User: A phenylalanine on a strand, flanked by helices and loops, marks this site on a TlpA family protein disulfide reductase from Campylobacterota. The binder is a nanobody, numbered sequentially rather than by an antibody scheme.

Target: MRKLLTTLMLLSLTFFAQAKEMALPQMSMTDITGKTYKVTGTEQGLHIEGLEGKVVFLEFFGHNCPPCLASIPHLIDLQKKHKDNLAIVSIEVQGFDNAQTAAFAREKGMNYIVISEEKAPELVNYIQQRAQWQGSIPFLVALDTKGDVQFVQAGMLPESSLEELIGQLSKPTQPEKSAKSAQPEKAEKAATPSK

Starting nanobody: QVQLQESGGGLVQAGGSLRLSCAASGSISSSDNVGWYRQAPGKEREFVATIVRRDIPLYADSVKGRFTISRDNAKNTVYLQMNSLKPEDTAVYYCAVKKMPFGPSGEIKEYWGQGTQVTVSS

Predicted starting complex, target first:
């Protein structure tokens, strides 16, 4: 008598659990050279095909933005210095099309991934929503080697801070200590890696 | 939901020191970004120091070597030790906490204190 109703309730609970499985947004971006990257939103950041294992600086800039322009030489130097473990991804958001963005990048000697917003509109919108970004530039999203967002900043950081981020975010994440063993650090007795 | 209250501001002569404190009404976790920003009259608010995830301290060039940011998660408190103060450091100092649930089910949320005045006389 009640076995059929119990079975239907169990089946509907199973369907509800599966229906609550999170949908990860699938996006793309195409750089000024014509290379396309698949970008997937994750719970902690982004997965960017082809950039796995790198620190990523996702920057939003404009061609008529004095602090953005002042940052370009520093980004060029950082990308050159950290070519094996850093990918800078800069998205132009002041209305240049792809051809104008490419000409600008050539003029400035930008040696990293450069994208016109018209070639990444879904990603720009996604960052506006997740970071509550109002469109101010420059804007930085810093990802670690797992693609997890570690820092979000309106306005550019000094080069020394970007250098510190690259160095620290290139290291493996240490295991989180349990709440019960999270008393003041007694490094002598802990079996955790020393840092 | 997080309320922030700064204290420790005041008047100090150039070369002096101040320690700012920021008490939070809600829990601050090690994954939250916590920081100090400042605004001088007629200027935009600017970055001073932050502790990002993994306890990485970052500083503006103008304060590096003079200021030290720290936090005590057990007390829900963020500190800014300011040494070798200069008249150019005169500003309202704001504490900020950024909750970092980045992903499809969440968004970054920012919480700000009301600010504390720091005045450095020459």
């Amino acid at each position: 008598m009640r076995k059929l109703l119990t079975t239907l309730m169990l089946l509907s609970l199973t369907f509800f659990a599966q229906a609550k499985e999170m949908a990860l947004p699938q996006m793309s971006m195409t750089d000024i050279t014509g290379k396309t990257y698949k970008v997937t939103g994750t719970e902690q950041g982004l997965h960017i095909e082809g950039l796995e294992g790198k620190v990523v600086f996702l920057e939003f800039f404009g061609h008529n933005c004095p602090p953005c322009l002042a940052s370009i030489p520093h980004l060029i130097d950082l990308q050159k210095k950290h070519k094996d473990n850093l990918a800078i991804v800069s998205i132009e958001v002041q209305g240049f099309d792809n051809a104008q963005t490419a000409a600008f990048a050539r003029e400035k000697g930008m040696n990293y991934i450069v994208i016109s917003e018209e070639k990444a509109p879904e990603l720009v919108n996604y960052i506006q929503q997740r970071a509550q970004w109002q469109g101010s530039i420059p804007f930085l999203v810093a990802l670690d080697t797992k693609g997890d967002v570690q820092f979000v900043q309106a306005g550019m950081l000094p080069e020394s801070s970007l250098e510190e981020l690259i160095g620290q975010l290139s290291k493996p994440t240490q295991p989180e200590k349990s709440a019960k063993s999270a008393q003041p650090e007694k490094a002598e007795k802990a079996a955790t890696p020393s840092k | 939901q997080v309320q922030l209250q700064e204290s420790g501001g005041g008047l100090v002569q150039a070369g002096g020191s101040l320690r700012l404190s920021c008490a939070a009404s809600g829990s601050i976790s090690s994954s939250d970004n916590v920081g100090w920003y400042r605004q001088a009259p007629g200027k935009e608010r600017e970055f001073v120091a932050t502790i990002v995830r993994r306890d990485i301290p970052l500083y503006a060039d103008s304060v590096k070597g003079r200021f030290t940011i720290s936090r005590d998660n057990a007390k829900n408190t963020v500190y800014l030790q300011m040494n070798s103060l200069k008249p150019e450091d005169t500003a309202v100092y704001y504490c900020a906490v950024k909750k970092m649930p980045f992903g499809p089910s969440g968004e970054i949320k920012e919480y700000w204190g009301q600010g504390t005045q720091v005045t450095v006389s020459s």

How do they meet?

Advisor: The phenylalanine is the target's F151, covered by the nanobody's T50, V52 and L58 in CDR2 and M100 in CDR3. Every structure and binding change here is a computational prediction, not a measurement. Mutations are always in the nanobody, and the partners they touch belong to the target. Each variant is compared with the template, the best design so far.

User: In CDR3, M100 rests on F151 and the G103 backbone hydrogen-bonds to R130. What does M100->D + G103->A do?

Advisor: It underperforms in silico. The pose shifts, D100 only grazes Q44, and A103 has no stable partner. Aspartate probably covers an aromatic ring poorly, but either mutation could be responsible.

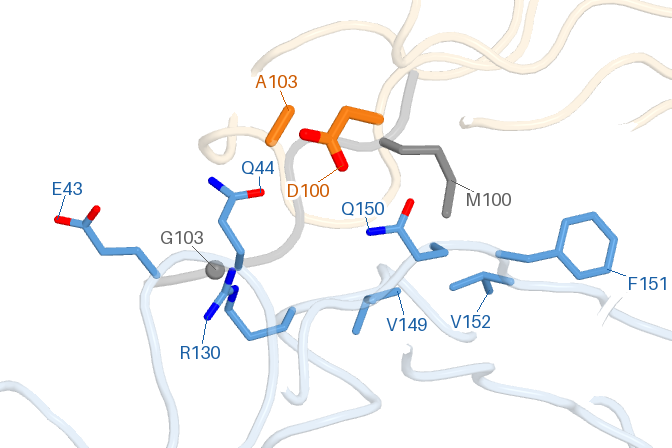
M100->D + G103->A near target Q44, R130 and F151, with old side chains gray, new ones orange and target residues blue. Dashes in these pictures mark polar contacts in a single prediction; the text follows the consensus of the predictions, so the two can differ.

User: P104, also in CDR3, lies against M22, L24, P25 and E43. What about P104->V?

Advisor: Predicted binding is stronger, and this becomes the template. V104 packs against P25 and T42 and forms a backbone hydrogen bond with T42. Valine stays nonpolar while supplying the backbone NH that proline lacks, which may explain the gain.

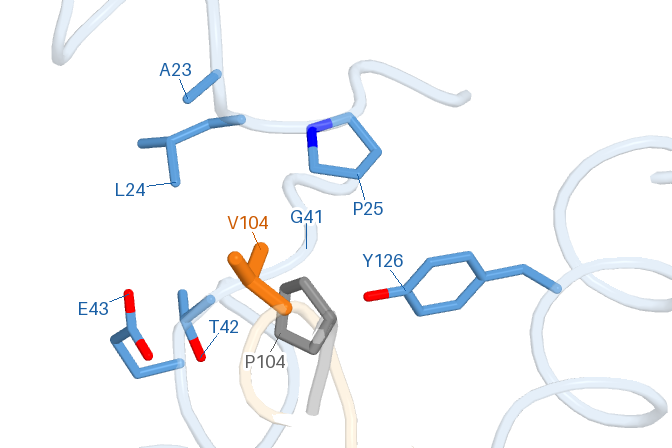
P104->V beside target P25, T42 and E43.

User: Its neighbor S105 now hydrogen-bonds to Q44 and the E43 backbone. How does S105->N fare?

Advisor: It underperforms badly in silico. N105 finds no lasting contact, and the nanobody's F102 loses its backbone bond to Q44. The longer side chain may not fit this closely bonded turn.

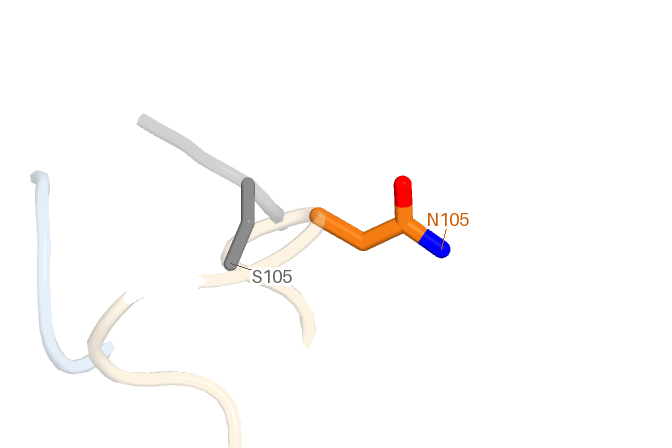
S105->N, with the old binder laid onto the new pose.

User: K98 in CDR3 hydrogen-bonds to the V152 backbone. And K98->R?

Advisor: Predicted binding is essentially unchanged, so the template stays. R98 keeps the bond and adds packing on V152, while the nanobody's F102 loses its backbone bond to Q44. Either long, basic side chain seems able to reach the strand.

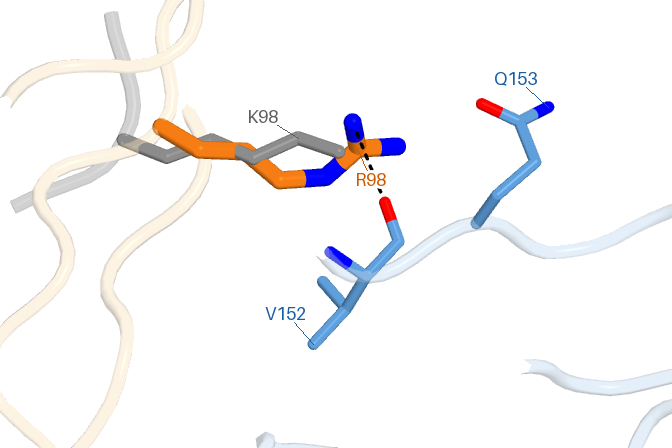
K98->R beside target V152 and Q153.

User: L58 touches F151, S161 and E164. F102 in CDR3 bonds to the Q44 backbone and nestles among G45, I127, R130, A131 and V149. What happens with L58->M + F102->H?

Advisor: Predicted binding is far weaker, and no reliable pose emerges. Histidine may be too polar for that largely nonpolar pocket, though its effect cannot be separated from methionine's.

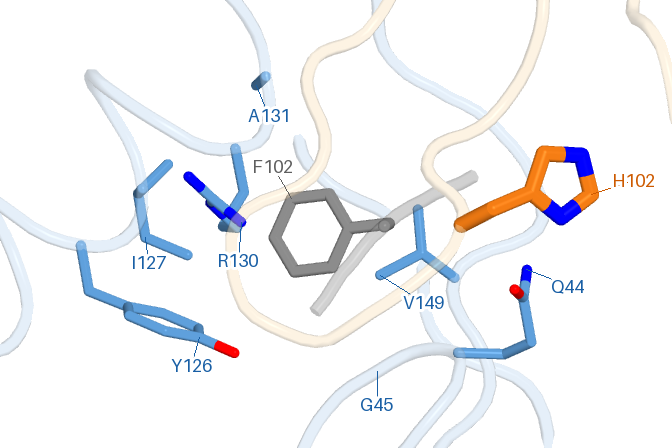
F102->H laid onto the earlier pose, among target I127, R130, A131 and V149.

User: Next to L58, the Y59 backbone hydrogen-bonds to S161. What about L58->T + Y59->R?

Advisor: This variant heavily underperforms in silico and has no dependable pose. Threonine would offer F151 less nonpolar surface, but the arginine could also be responsible.

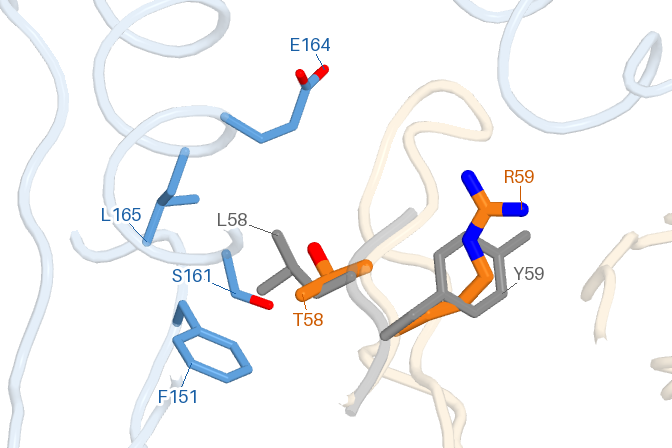
L58->T + Y59->R laid onto the earlier pose, near target F151, S161 and E164.

User: V52 sits against F151 and L165. How does V52->M compare?

Advisor: Predicted binding is weaker. M52 touches the same residues, so the contacts do not explain it. A compact, branched side chain may simply fit better.

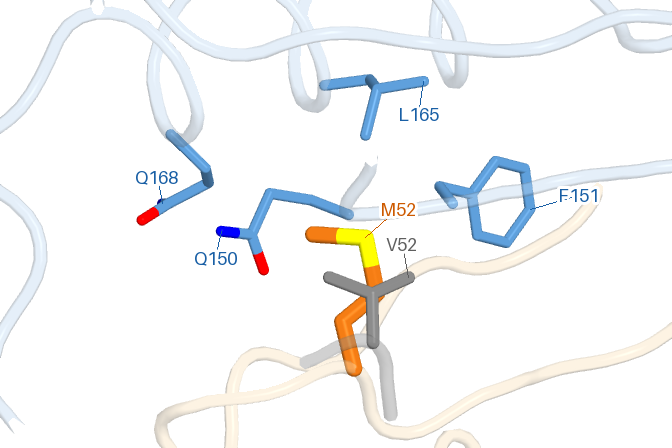
V52->M beside target F151 and L165.

User: V104 packs on P25 and T42 and bonds to the T42 backbone. What does V104->S do?

Advisor: It underperforms by a wide margin in silico. The pose moves and S104 holds no consistent contact. Serine also has a backbone NH, so the nonpolar bulk shared by valine and proline appears to matter too.

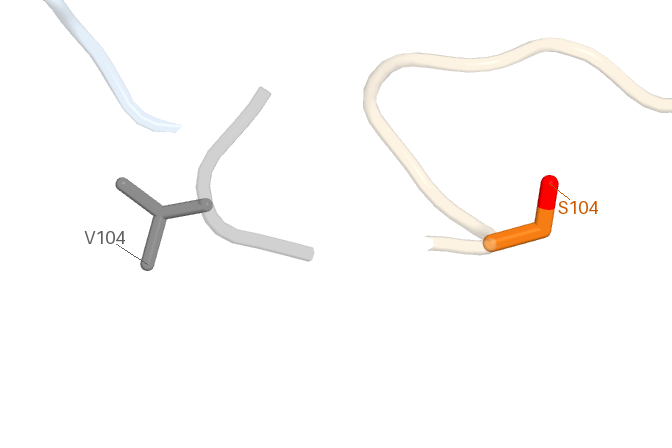
V104->S, with the old binder laid onto the new pose.

User: R54 in CDR2 now just brushes Q174, while M100 packs on F151 and V152 and bonds through its backbone to Q44. And R54->L + M100->W?

Advisor: Predicted binding is much weaker, with no trustworthy pose. Tryptophan could crowd the strand, but neither mutation is tested alone.

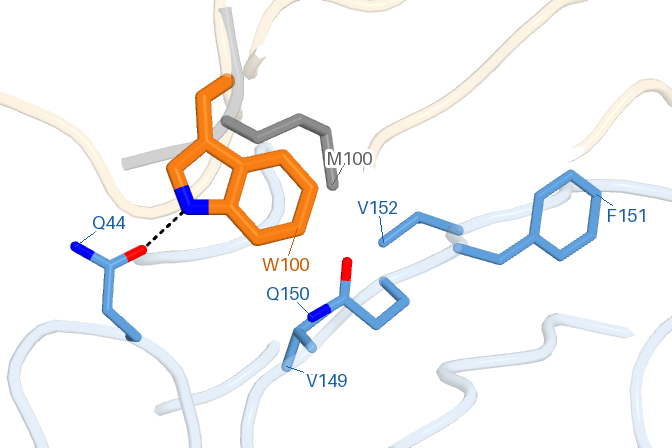
M100->W near target Q44, F151 and V152.

User: P57 in CDR2 hardly reaches E164, and K98 bonds to the V152 backbone. What about P57->L + K98->R?

Advisor: The pair outperforms the template in silico, and both are carried forward. L57 still only skims E164, while R98 keeps the bond and packs on V152. Since K98->R alone is neutral, the gain probably comes from P57->L or the combination. The contacts do not show why.

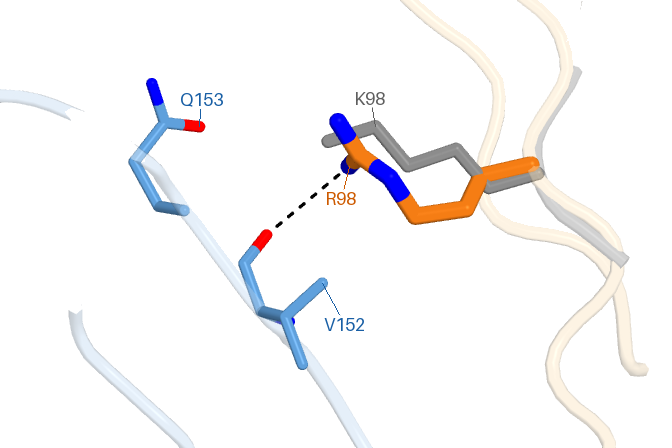
K98->R beside target V152 and Q153.

User: L58 lies against F151, S161, E164 and L165. How does L58->P fare?

Advisor: Predicted binding is far weaker, and the pose is uncertain. Proline likely gives up leucine's reach across strand and helix, and may distort the nanobody's backbone.

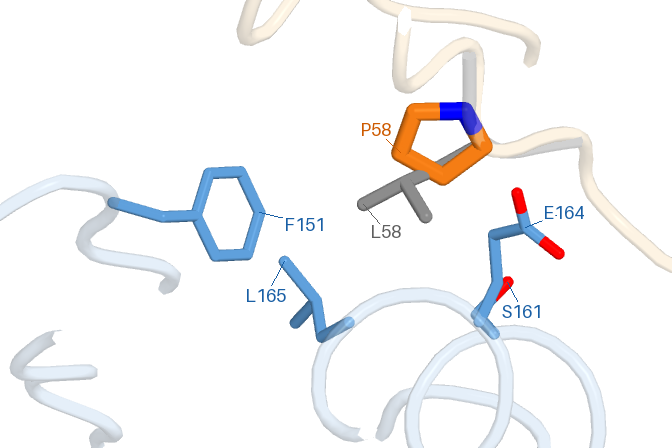
L58->P laid onto the earlier pose, near target F151, S161, E164 and L165.

User: P101 in CDR3 makes only glancing contact with R130. What does P101->A do?

Advisor: It outperforms the template in silico and takes its place. A101 has no regular partner, but the nanobody's N33 gains packing on F151, and its M100 on V149 and Q150. Its R54 loses a salt bridge to D144. Removing proline may let CDR3 settle against the strand.

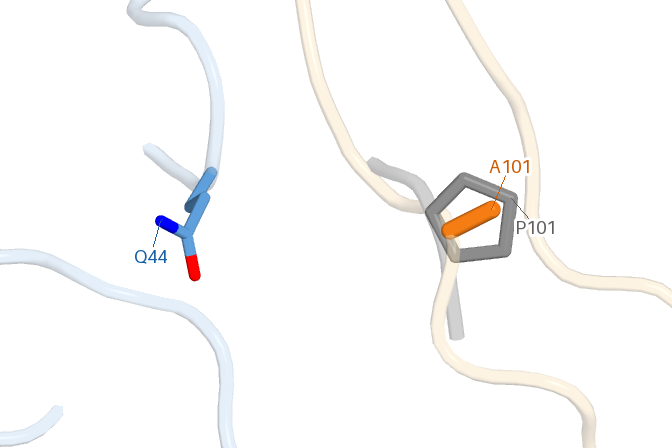
P101->A near target Q44.

User: G103 and I108 in CDR3 both bond to R130 through their backbones, and I108 packs on A131 and V152. What about G103->N + I108->L?

Advisor: Predicted binding is much weaker. The pose shifts, and although N103 keeps its bond, L108 loses both its R130 bond and V152, touching A131 and Q132. Replacing glycine may strain the loop, though the blame could be shared.

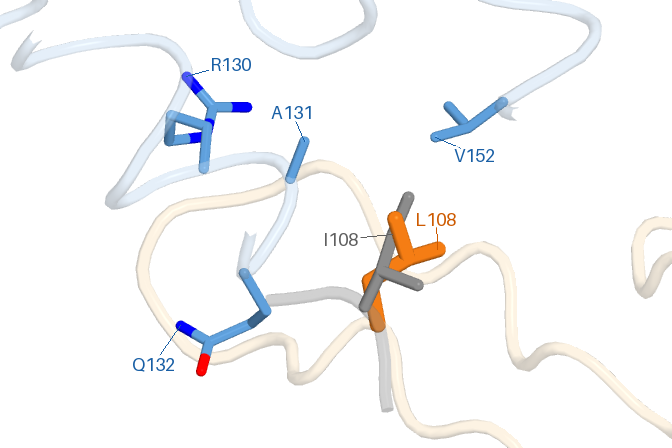
I108->L near target R130, A131, Q132 and V152.

User: F102 is now surrounded by G45, L46, Y126, I127, R130, A131 and V149. And F102->R?

Advisor: It underperforms severely in silico. The pose changes, and R102 leaves the pocket, merely brushing E43 and Q44. A positive charge probably suits neither the nonpolar lining nor the target's nearby R130.

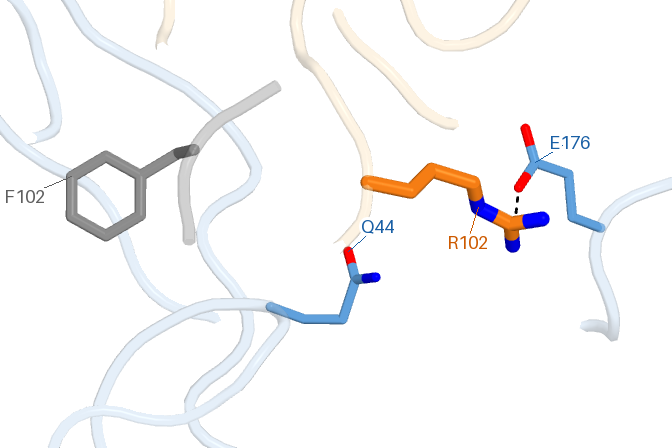
F102->R, with the old binder laid onto the new pose, near target Q44 and E176.

User: E107 in CDR3 lies along R130 and Q132 and hydrogen-bonds to Q132. How does E107->P compare?

Advisor: Predicted binding is weaker. P107 keeps the packing but loses the hydrogen bond, suggesting this spot favors a polar side chain.

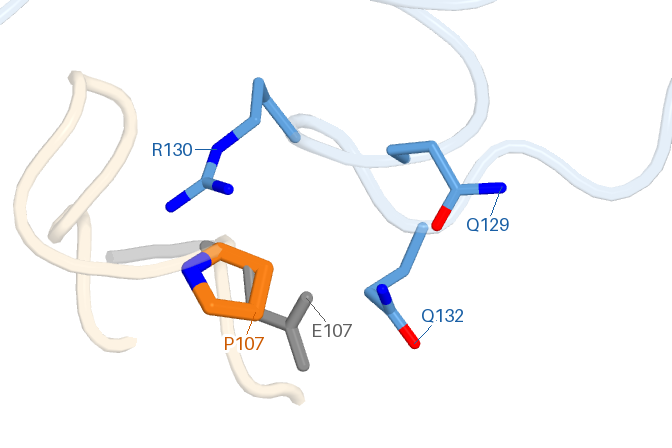
E107->P beside target Q129, R130 and Q132.

User: I56 in CDR2 rests on Q168. What happens with I56->L?

Advisor: It underperforms in silico. L56 reaches E164 and L165 as well as Q168, while the nanobody's L58 loses touch with E164. The leucines may compete for space, but the contacts give no clear explanation.

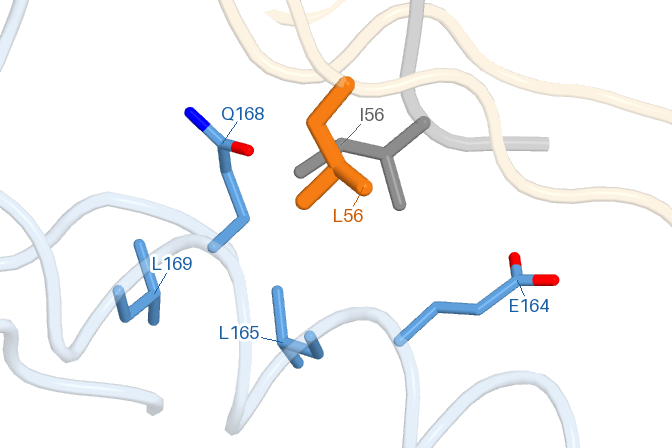
I56->L beside target E164, L165 and Q168.

User: E107 bonds to Q132, while I108 bonds to the R130 backbone and packs on A131 and V152. What about E107->V + I108->L?

Advisor: Here predicted binding is weaker. L108 keeps isoleucine's contacts, and V107 packs on R130 and Q132 without the hydrogen bond. That loss echoes E107->P, although leucine may contribute.

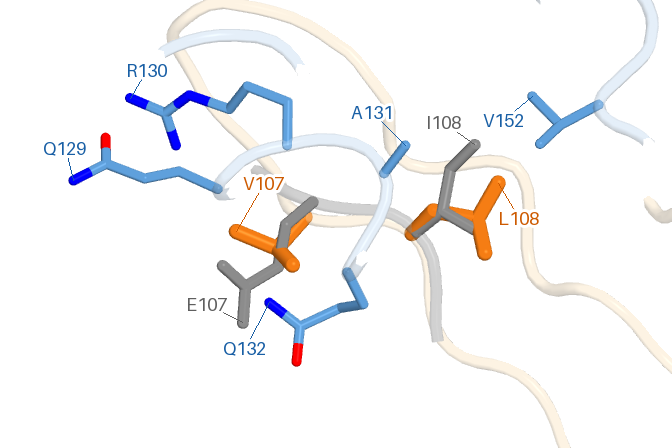
E107->V + I108->L near target R130, A131, Q132 and V152.

User: Which design is best overall, and what does this target want?

Advisor: The design carrying P57->L + K98->R + P101->A + P104->V far outperforms the start in silico, with a confidently predicted interface.

Final nanobody: QVQLQESGGGLVQAGGSLRLSCAASGSISSSDNVGWYRQAPGKEREFVATIVRRDILLYADSVKGRFTISRDNAKNTVYLQMNSLKPEDTAVYYCAVRKMAFGVSGEIKEYWGQGTQVTVSS

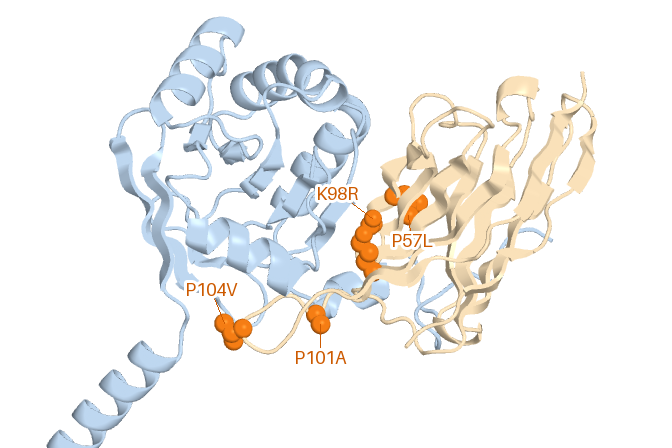
The final complex, with the target pale blue, the binder pale orange and side chains that differ from the start as orange spheres.

The predictions favor nonpolar cover over the target's F151 and L165 from the nanobody's V52 and L58, with M100 alongside on the strand and I56 against Q168. In CDR3, they favor phenylalanine at 102 in the pocket lined by I127 and V149, valine at 104 against P25 and T42, a small serine at 105, and glutamate at 107 bonding to Q132. Lysine or arginine at 98 can reach the V152 backbone. G103 and I108 hold R130 through backbone bonds, though neither is varied alone.

The predictions disfavor a positive charge at 102, a small polar residue at 104, extra length at 52 or 105, and proline at 58 or 107. They also favor replacing the prolines at 101 and 104, and probably the one at 57.